The starting design was a 63-residue minibinder set against a nucleotide-binding universal stress protein (UspA family) from Negativicoccus succinicivorans.

Target: MKSSWQRILVPTDGSENARRALHEAAQLAMKFGAELQLLTVLEDRLYAGNLIGRGAGERLYSGVVEVSRTPDAEERVDSGLPEHQMAQVREGLRREAATLPQDVPLRMFFAVGDVRETILTVADELNADLIVIGSRGLGSVKGLVLGAASQYVLQHATRPVLVVK

Starting binder: MNARSLFDINEVELSLRVSEKDAKEMAERFLDYARSVNPDGEDIEVEPIESDGYVTLRLKRRQ

Predicted starting complex, target first:
């Protein structure tokens, strides 16, 4: 394992806790000259049969889709998601990126799948050196996916995990 | 204040599932970052805390 932090993965669900984690990760990225990898995972069970409408429970989106920081440079990717949902995801990621200093090296991604396992899979695929993830205390349950995901990531990650409370 | 970061040493923890050697290297990097973004960084230390199958590195001030 390399001791330098050159690729920092930051899962986000748009919550304030996730935004604090993103901003701490951005500071780390500037300190170490690292690439910040912003990731949104869409829970695939929400799309089984309802959103896609054609064997959706068996349609597995493979891999991660990169989102351009500028919409006019973006190419179409068949993600299996309805077009309006892809637009919402891209806009959400761009909104989060706009809160960061412009000189932060940043790449943005989305993926569809089980949030907990997908964070780990994407970390491997993108060769992340560090995962920065927000956490909420056990009593802070507002249906936040990252709270449950952070516990899973802590239990199963083979990479360092920085938890931002 | 001209803070470079809103880094609060009490709101972050680094958790590791790695060898003791790799954990030491990560702790040094974590500490270097924390010291670089806090006004009295030399007073900051790392306290390792063993958790279920991983080590959590908590920052604290020397006293």
């Amino acid at each position: 394992m390399k001791s330098s932090w050159q690729r920092i993965l930051v899962p986000t669900d748009g919550s304030e806790n996730a935004r604090r984690a993103l901003h701490e990760a951005a500071q780390l990225a500037m300190k170490f000259g690292a690439e910040l990898q912003l990731l949104t995972v869409l829970e695939d069970r929400l799309y089984a049969g309802n959103l896609i409408g054609r064997g959706a429970g068996e349609r597995l989106y493979s891999g991660v889709v990169e989102v351009s920081r500028t919409p006019d440079a973006e190419e179409r990717v068949d993600s299996g998601l309805p077009e309006h949902q892809m637009a919402q995801v891209r806009e959400g990621l761009r909104r989060e990126a706009a809160t960061l200093p412009q000189d932060v090296p940043l790449r943005m991604f989305f993926a569809v799948g089980d949030v907990r396992e997908t964070i780990l899979t994407v970390a491997d695929e993108l060769n992340a050196d560090l995962i920065v993830i927000g956490s909420r205390g056990l009593g802070s349950v507002k249906g936040l996916v990252l709270g449950a995901a952070s516990q899973y990531v802590l239990q199963h990650a083979t990479r360092p995990v920085l938890v931002v409370k | 204040m001209n803070a470079r970061s809103l880094f609060d040493i009490n709101e972050v923890e680094l958790s590791l599932r790695v060898s003791e050697k790799d954990a030491k290297e990560m702790a040094e990097r974590f500490l270097d970052y924390a010291r670089s973004v806090n006004p009295d960084g030399e007073d900051i230390e790392v306290e390792p805390i063993e958790s279920d199958g991983y080590v959590t590195l908590r920052l604290k001030r020397r006293q």

The binder laid its first strand and the preceding loop along the target's C-terminal end, with backbone hydrogen bonds from binder Glu11, Glu13 and Ser15 to target Lys165, Val163 and Val161, respectively. Its second helix covered the target's Ser3 to Trp5 and reached the target helix carrying Gln27, Leu28, Lys31 and Phe32. All structures and shifts in binding described here were computed, not measured.

## Mutant 1: p.Phe30Leu

Phe30, in the binder's second helix, rested on target Leu162. For p.Phe30Leu, the model expected binding to rise, and this became the parent sequence.

Leu30 only grazed Leu162, but the binder moved. Its strand pairing slid by two residues, so that Glu13 bonded to the backbone of target Lys165 and Ser15 to target Val163, while binder Leu14 gained target Glu24 and Val164. The smaller side chain probably made room for this new register.

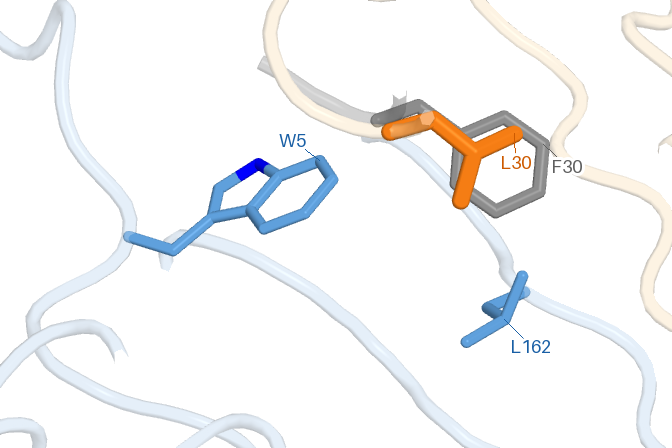
The p.Phe30Leu change beside target Trp5 and Leu162, with the old side chain gray, the new one orange and target residues blue. The close-ups each come from a single predicted structure, whose polar contacts are dashed; the text follows the consensus of the predictions, so the two can differ.

## Mutant 2: p.Ser15Ala + p.Arg29Leu

Binder Ser15 paired with target Val163, while binder Arg29 hydrogen-bonded to the backbone of target Ser3 and lay against Ser4, Trp5 and Phe32. Against the parent sequence, this mutant lost on predicted affinity.

Leu29 touched target Ser3, Trp5 and Phe32 but could not make the hydrogen bond. The strand slipped back to its starting register, with Ala15 opposite target Val161. That reversion may explain the loss, though either change could have caused it.

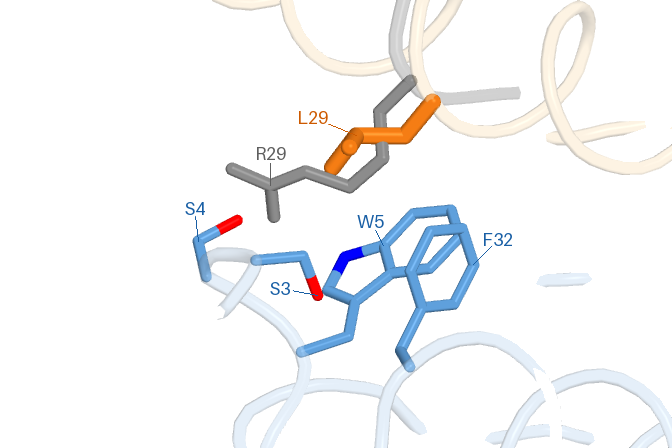
The p.Arg29Leu change with target Ser3, Ser4, Trp5 and Phe32.

## Mutant 3: p.Glu13Ile + p.Arg29Leu

Binder Glu13 held target Lys165 through both a backbone hydrogen bond and a salt bridge, and Arg29 again started against target Ser3 to Trp5. The computed effect of the two changes was to reduce binding sharply.

The binder could not be placed reliably, so there were no new contacts to read. Both changes put a branched hydrocarbon where a long, flexible side chain had been, which may have suited these sites poorly.

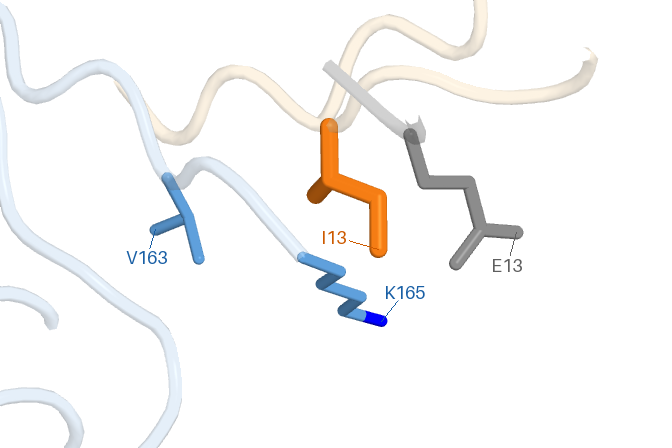
The p.Glu13Ile change, laid onto the earlier design's pose, with target Val163 and Lys165.

## Mutant 4: p.Glu11Tyr + p.Arg17Val

Binder Glu11 only brushed target Lys165. Binder Arg17 paired with the backbone of target Val161, lay against Leu154 and hydrogen-bonded to its backbone. This mutant was predicted to be a large regression from the parent sequence.

No dependable binding mode emerged. Valine lacks arginine's reach and side-chain donors, so I would suspect position 17 first, although Tyr11 cannot be cleared.

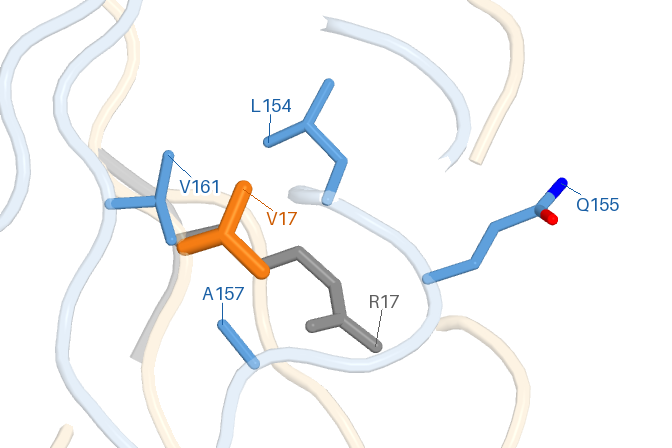
The p.Arg17Val change with target Leu154, Gln155, Ala157 and Val161.

## Mutant 5: p.Asp32Met

Asp32, on the binder's second helix, formed a salt bridge with target Lys31. With p.Asp32Met, the modelled interface bound worse.

Met32 made only glancing contact with target Phe32, and the strand returned to its starting register, taking binder Leu14 away from target Glu24 and Val164. The charge pair had probably helped hold the helix in position.

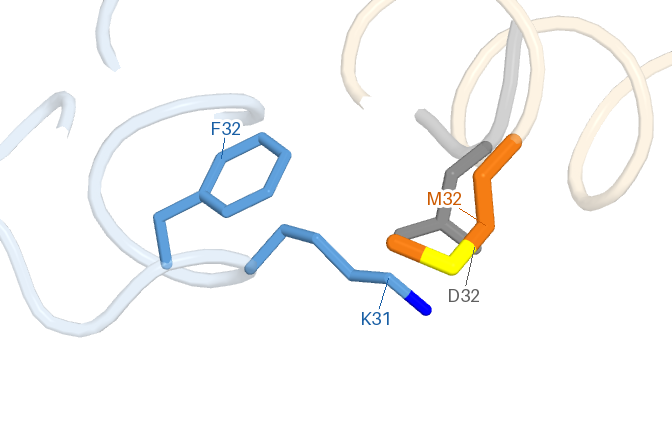
The p.Asp32Met change with target Lys31 and Phe32.

## Mutant 6: p.Leu16Ile + p.Tyr33His

Binder Leu16 sat among target Trp5, Pro160 and Leu162. Binder Tyr33 lay along target Glu24, Gln27, Leu28, Lys31 and Phe32, hydrogen-bonding to Glu24. For this pair, the model expected binding to fall steeply.

The position of the binder became uncertain. Histidine is shorter and more polar than tyrosine, and isoleucine branches closer to the backbone than leucine, so either could have spoiled a close fit.

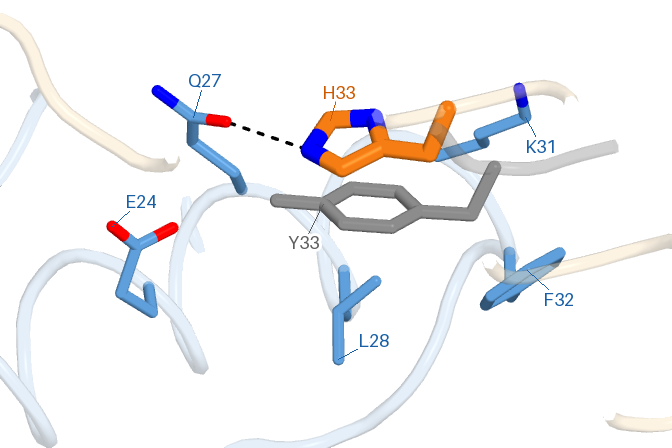
The p.Tyr33His change with target Glu24, Gln27, Leu28, Lys31 and Phe32.

## Mutant 7: p.Tyr33Phe

This change removed only the hydroxyl from binder Tyr33, whose ring lay along the target helix and which hydrogen-bonded to target Glu24. Against the parent sequence, the mutant lost heavily on predicted affinity.

Again the model could not settle on a placement. Since the ring was preserved, the hydroxyl's bond to Glu24 appeared to be an important anchor. Its loss could also have been enough to account for the histidine result.

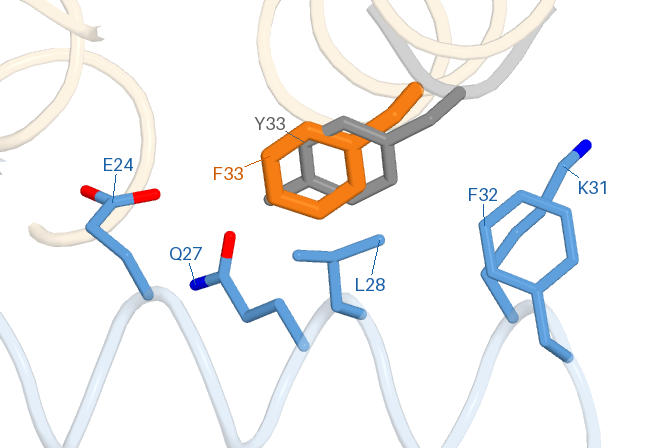
The p.Tyr33Phe change with target Glu24, Gln27, Leu28, Lys31 and Phe32.

## Mutant 8: p.Met26His + p.Arg29Met

Binder Met26 touched target Trp5, and binder Arg29 spanned target Ser3, Ser4, Trp5 and Phe32, bonding to the Ser3 backbone. The predicted effect was to improve binding, and both changes entered the parent sequence.

His26 hydrogen-bonded to Trp5 and contacted both it and target Pro160. Met29 covered the surface arginine had, including Ser4, which leucine had missed, while binder Glu25 took over the hydrogen bonding to Ser3. A polar partner for Trp5 beside a long, unbranched side chain plausibly fitted well, but neither change was tried alone.

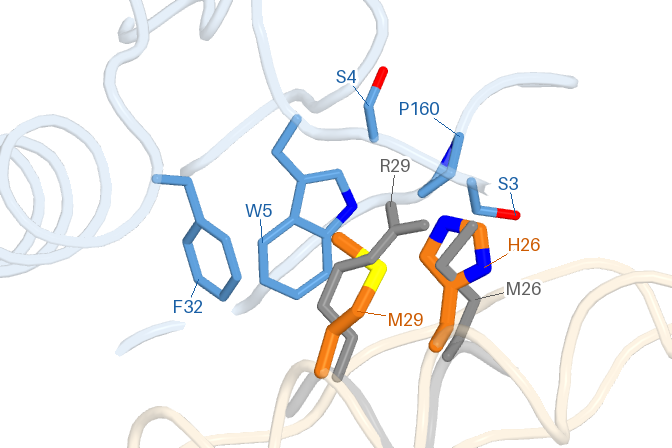
The p.Met26His + p.Arg29Met changes with target Ser3, Ser4, Trp5, Phe32 and Pro160.

## Mutant 9: p.Ser15Val

Binder Ser15 met target Val163 through a backbone hydrogen bond. In the calculation, p.Ser15Val amounted to no real change from the parent sequence, and it was not kept.

Val15 made the same bond, as one might expect of a main-chain contact. Elsewhere, binder Glu25 switched from target Ser3 to Ser4 at no apparent net cost.

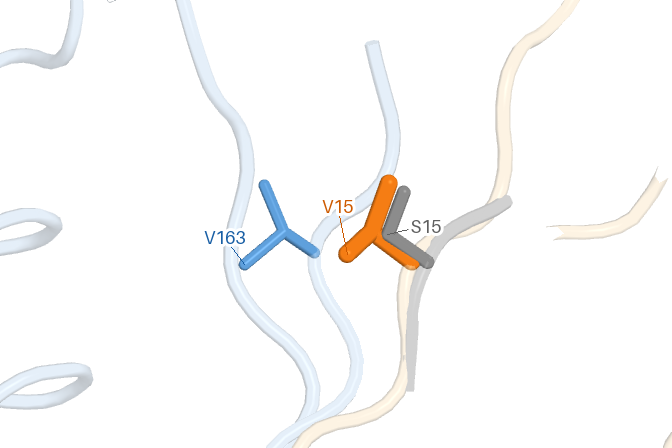
The p.Ser15Val change with target Val163.

## Mutant 10: p.Phe7Tyr

Phe7, in the binder's first helix, leaned on target Glu24. With p.Phe7Tyr, the modelled interface bound no differently, and Phe7 stayed.

Tyr7 made only faint contact with Glu24. Unlike the hydroxyl at position 33, this one found no hydrogen bond to the glutamate, suggesting a more peripheral position.

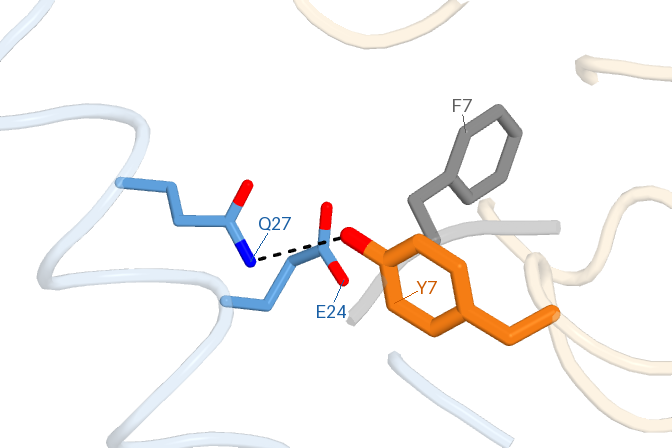
The p.Phe7Tyr change, with the old binder laid onto the new pose, beside target Glu24 and Gln27.

## Mutant 11: p.Ser15Trp + p.Ser36Trp

Binder Ser15 paired with target Val163, and binder Ser36 just reached target Lys31. For the two tryptophans, the model expected binding to hold, and neither was carried forward.

Trp15 kept the backbone bond and added target Leu144, while Trp36 lay against target Gln27 and Lys31. Binder Glu25 again traded target Ser3 for Ser4. The extra contact brought no net benefit, perhaps because it lay at the rim of the interface.

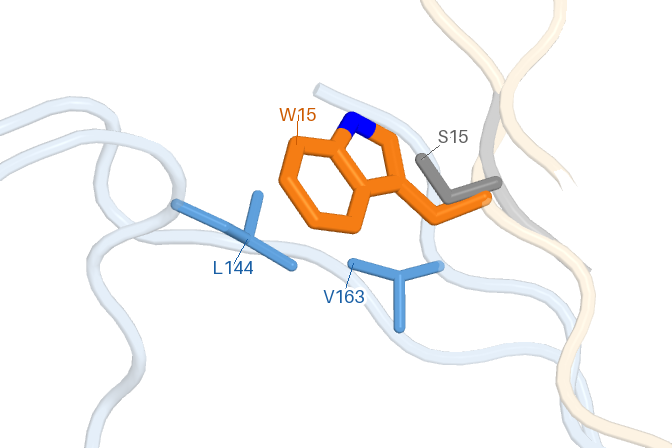
The p.Ser15Trp change with target Leu144 and Val163.

## Mutant 12: p.Ser15Gln

Here a longer polar side chain replaced binder Ser15, opposite target Val163. The mutant tied with the parent sequence on predicted affinity, so serine remained.

Gln15 preserved the backbone bond and added nothing. In this background, the side chain at position 15 seemed to matter little.

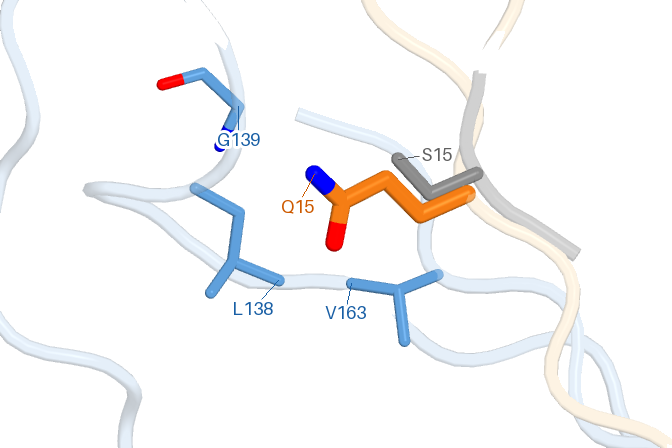
The p.Ser15Gln change with target Leu138, Gly139 and Val163.

## Mutant 13: p.Ala3Phe + p.Glu13Lys

Binder Ala3 skimmed target Gln27, while binder Glu13 had its backbone bond and salt bridge to target Lys165. Together the changes were computed to improve binding, and this became the parent sequence.

Phe3 made no consistent target contact. Lys13 kept only the backbone bond, and binder Arg17 lost a hydrogen bond to the backbone of target Ala157. These contacts did not explain the gain, and neither change can take the credit alone. The salt bridge was evidently dispensable here, so its loss is a doubtful explanation for the earlier isoleucine mutant.

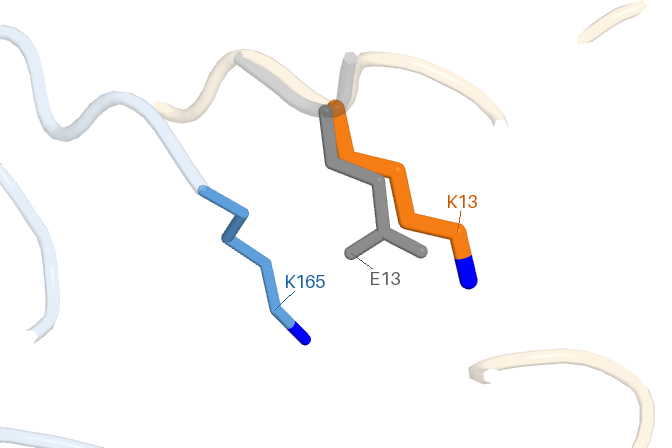
The p.Glu13Lys change with target Lys165.

## Mutant 14: p.Ser15Val

Valine again replaced binder Ser15, still paired with target Val163, now in the background carrying Phe3 and Lys13. This time the prediction was a regression from the parent sequence.

Val15 retained the backbone bond, and binder Arg17 even regained its bond to target Ala157, so the contacts offered no reason for the loss. A change that was neutral in one background could not be assumed neutral in the next.

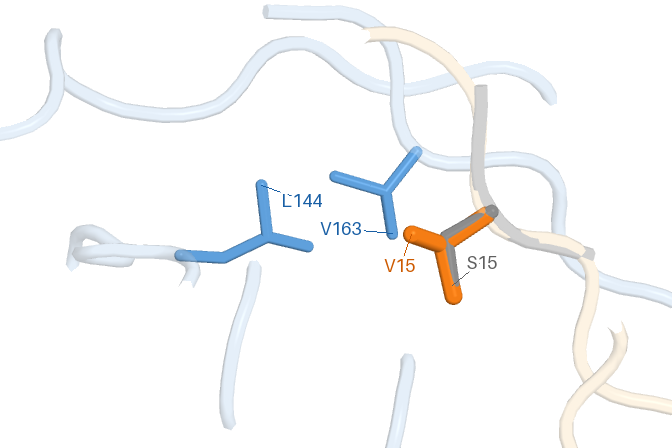
The p.Ser15Val change with target Leu144 and Val163.

## Mutant 15: p.Leu30Thr + p.Tyr33Trp

Binder Leu30 lightly touched target Trp5 and Leu162, and Tyr33 still lay along the target helix, bonded to Glu24. With both replaced, the modelled interface bound far worse.

No trustworthy arrangement of the complex was found. Like histidine and phenylalanine, tryptophan cannot put a hydroxyl where tyrosine did, which probably mattered. Threonine, polar and a poorer helix former than leucine, may have contributed.

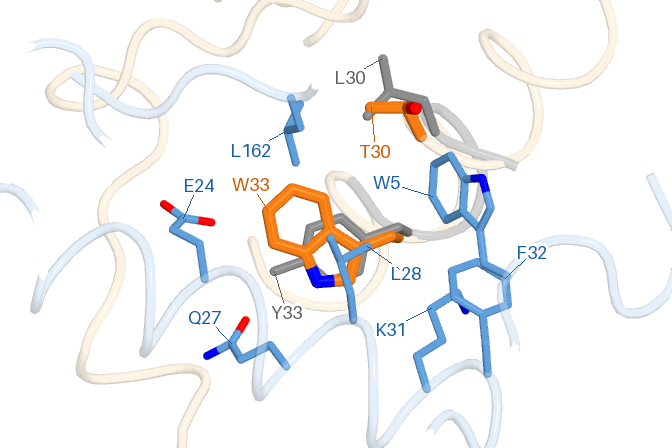
The p.Leu30Thr + p.Tyr33Trp changes with target Trp5, Glu24, Gln27, Leu28, Lys31, Phe32 and Leu162.

## Mutant 16: p.Leu14Ser

Leu14, on the binder's first strand, nestled against target Glu24 and Val164. For p.Leu14Ser, the model expected binding to fall a long way.

Ser14 made only marginal contact with target Leu162 through Lys165, and binder Glu25 shifted toward target Ser4. Leucine's nonpolar bulk had probably filled the space between the target's strand and helix, which a small polar residue could not do.

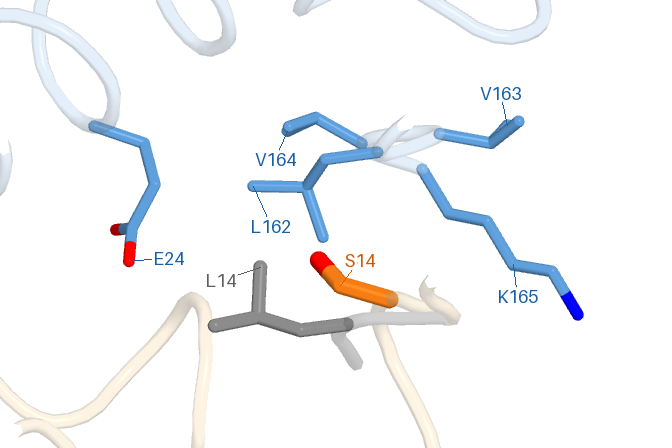
The p.Leu14Ser change with target Glu24, Leu162, Val163, Val164 and Lys165.

## Mutant 17: p.Glu20Arg

Glu20, in the binder's second helix, had no persistent contact with the target. The mutant tied with the parent sequence on predicted affinity and was not retained.

Arg20 likewise stayed clear of the target, presumably too far away for the reversed charge to count.

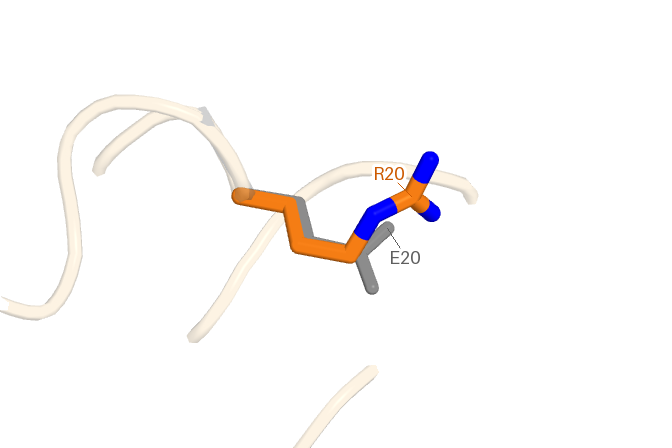
The p.Glu20Arg change, with no target residue close enough to be drawn.

## The final design and the target's preferences

The best design was mutant 13, carrying p.Ala3Phe + p.Glu13Lys + p.Met26His + p.Arg29Met + p.Phe30Leu. It was predicted to bind far better than the start, with a confidently modelled interface.

Final binder: MNFRSLFDINEVKLSLRVSEKDAKEHAEMLLDYARSVNPDGEDIEVEPIESDGYVTLRLKRRQ

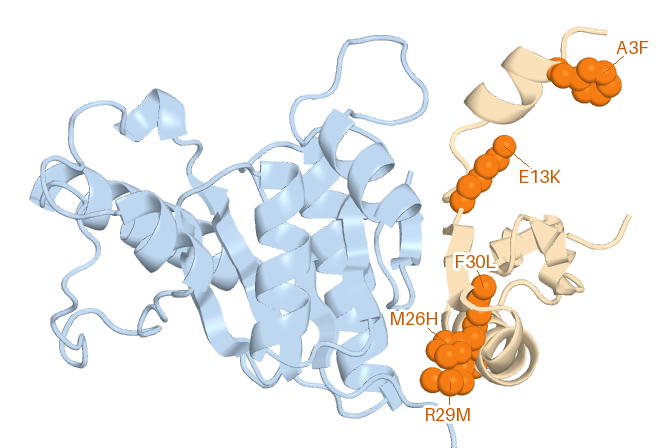
The whole final complex, with the target pale blue, the binder pale orange and the side chains that differ from the start as orange spheres.

The predictions favored a binder strand with positions 13, 15 and 17 paired to the backbone of target Lys165, Val163 and Val161, the register that appeared when leucine replaced phenylalanine at 30. That strand needed nonpolar bulk at 14, against target Val164 and Glu24. The best design also kept Leu16 against target Trp5 and Leu162, and Arg17 reaching target Leu154, although those two were only ever changed alongside other residues.

On the binder's second helix, the predictions favored tyrosine at 33 for its hydroxyl bond to target Glu24, an acid at 32 facing target Lys31, and His26 with Met29 around target Trp5, supported by Glu25 at target Ser3. They argued against other aromatics at 33, a small polar residue at 14 and loss of the charge at 32, and less firmly against leucine at 29. The changes tried at binder positions 7, 15, 20 and 36 brought no predicted gain, even where they added contact.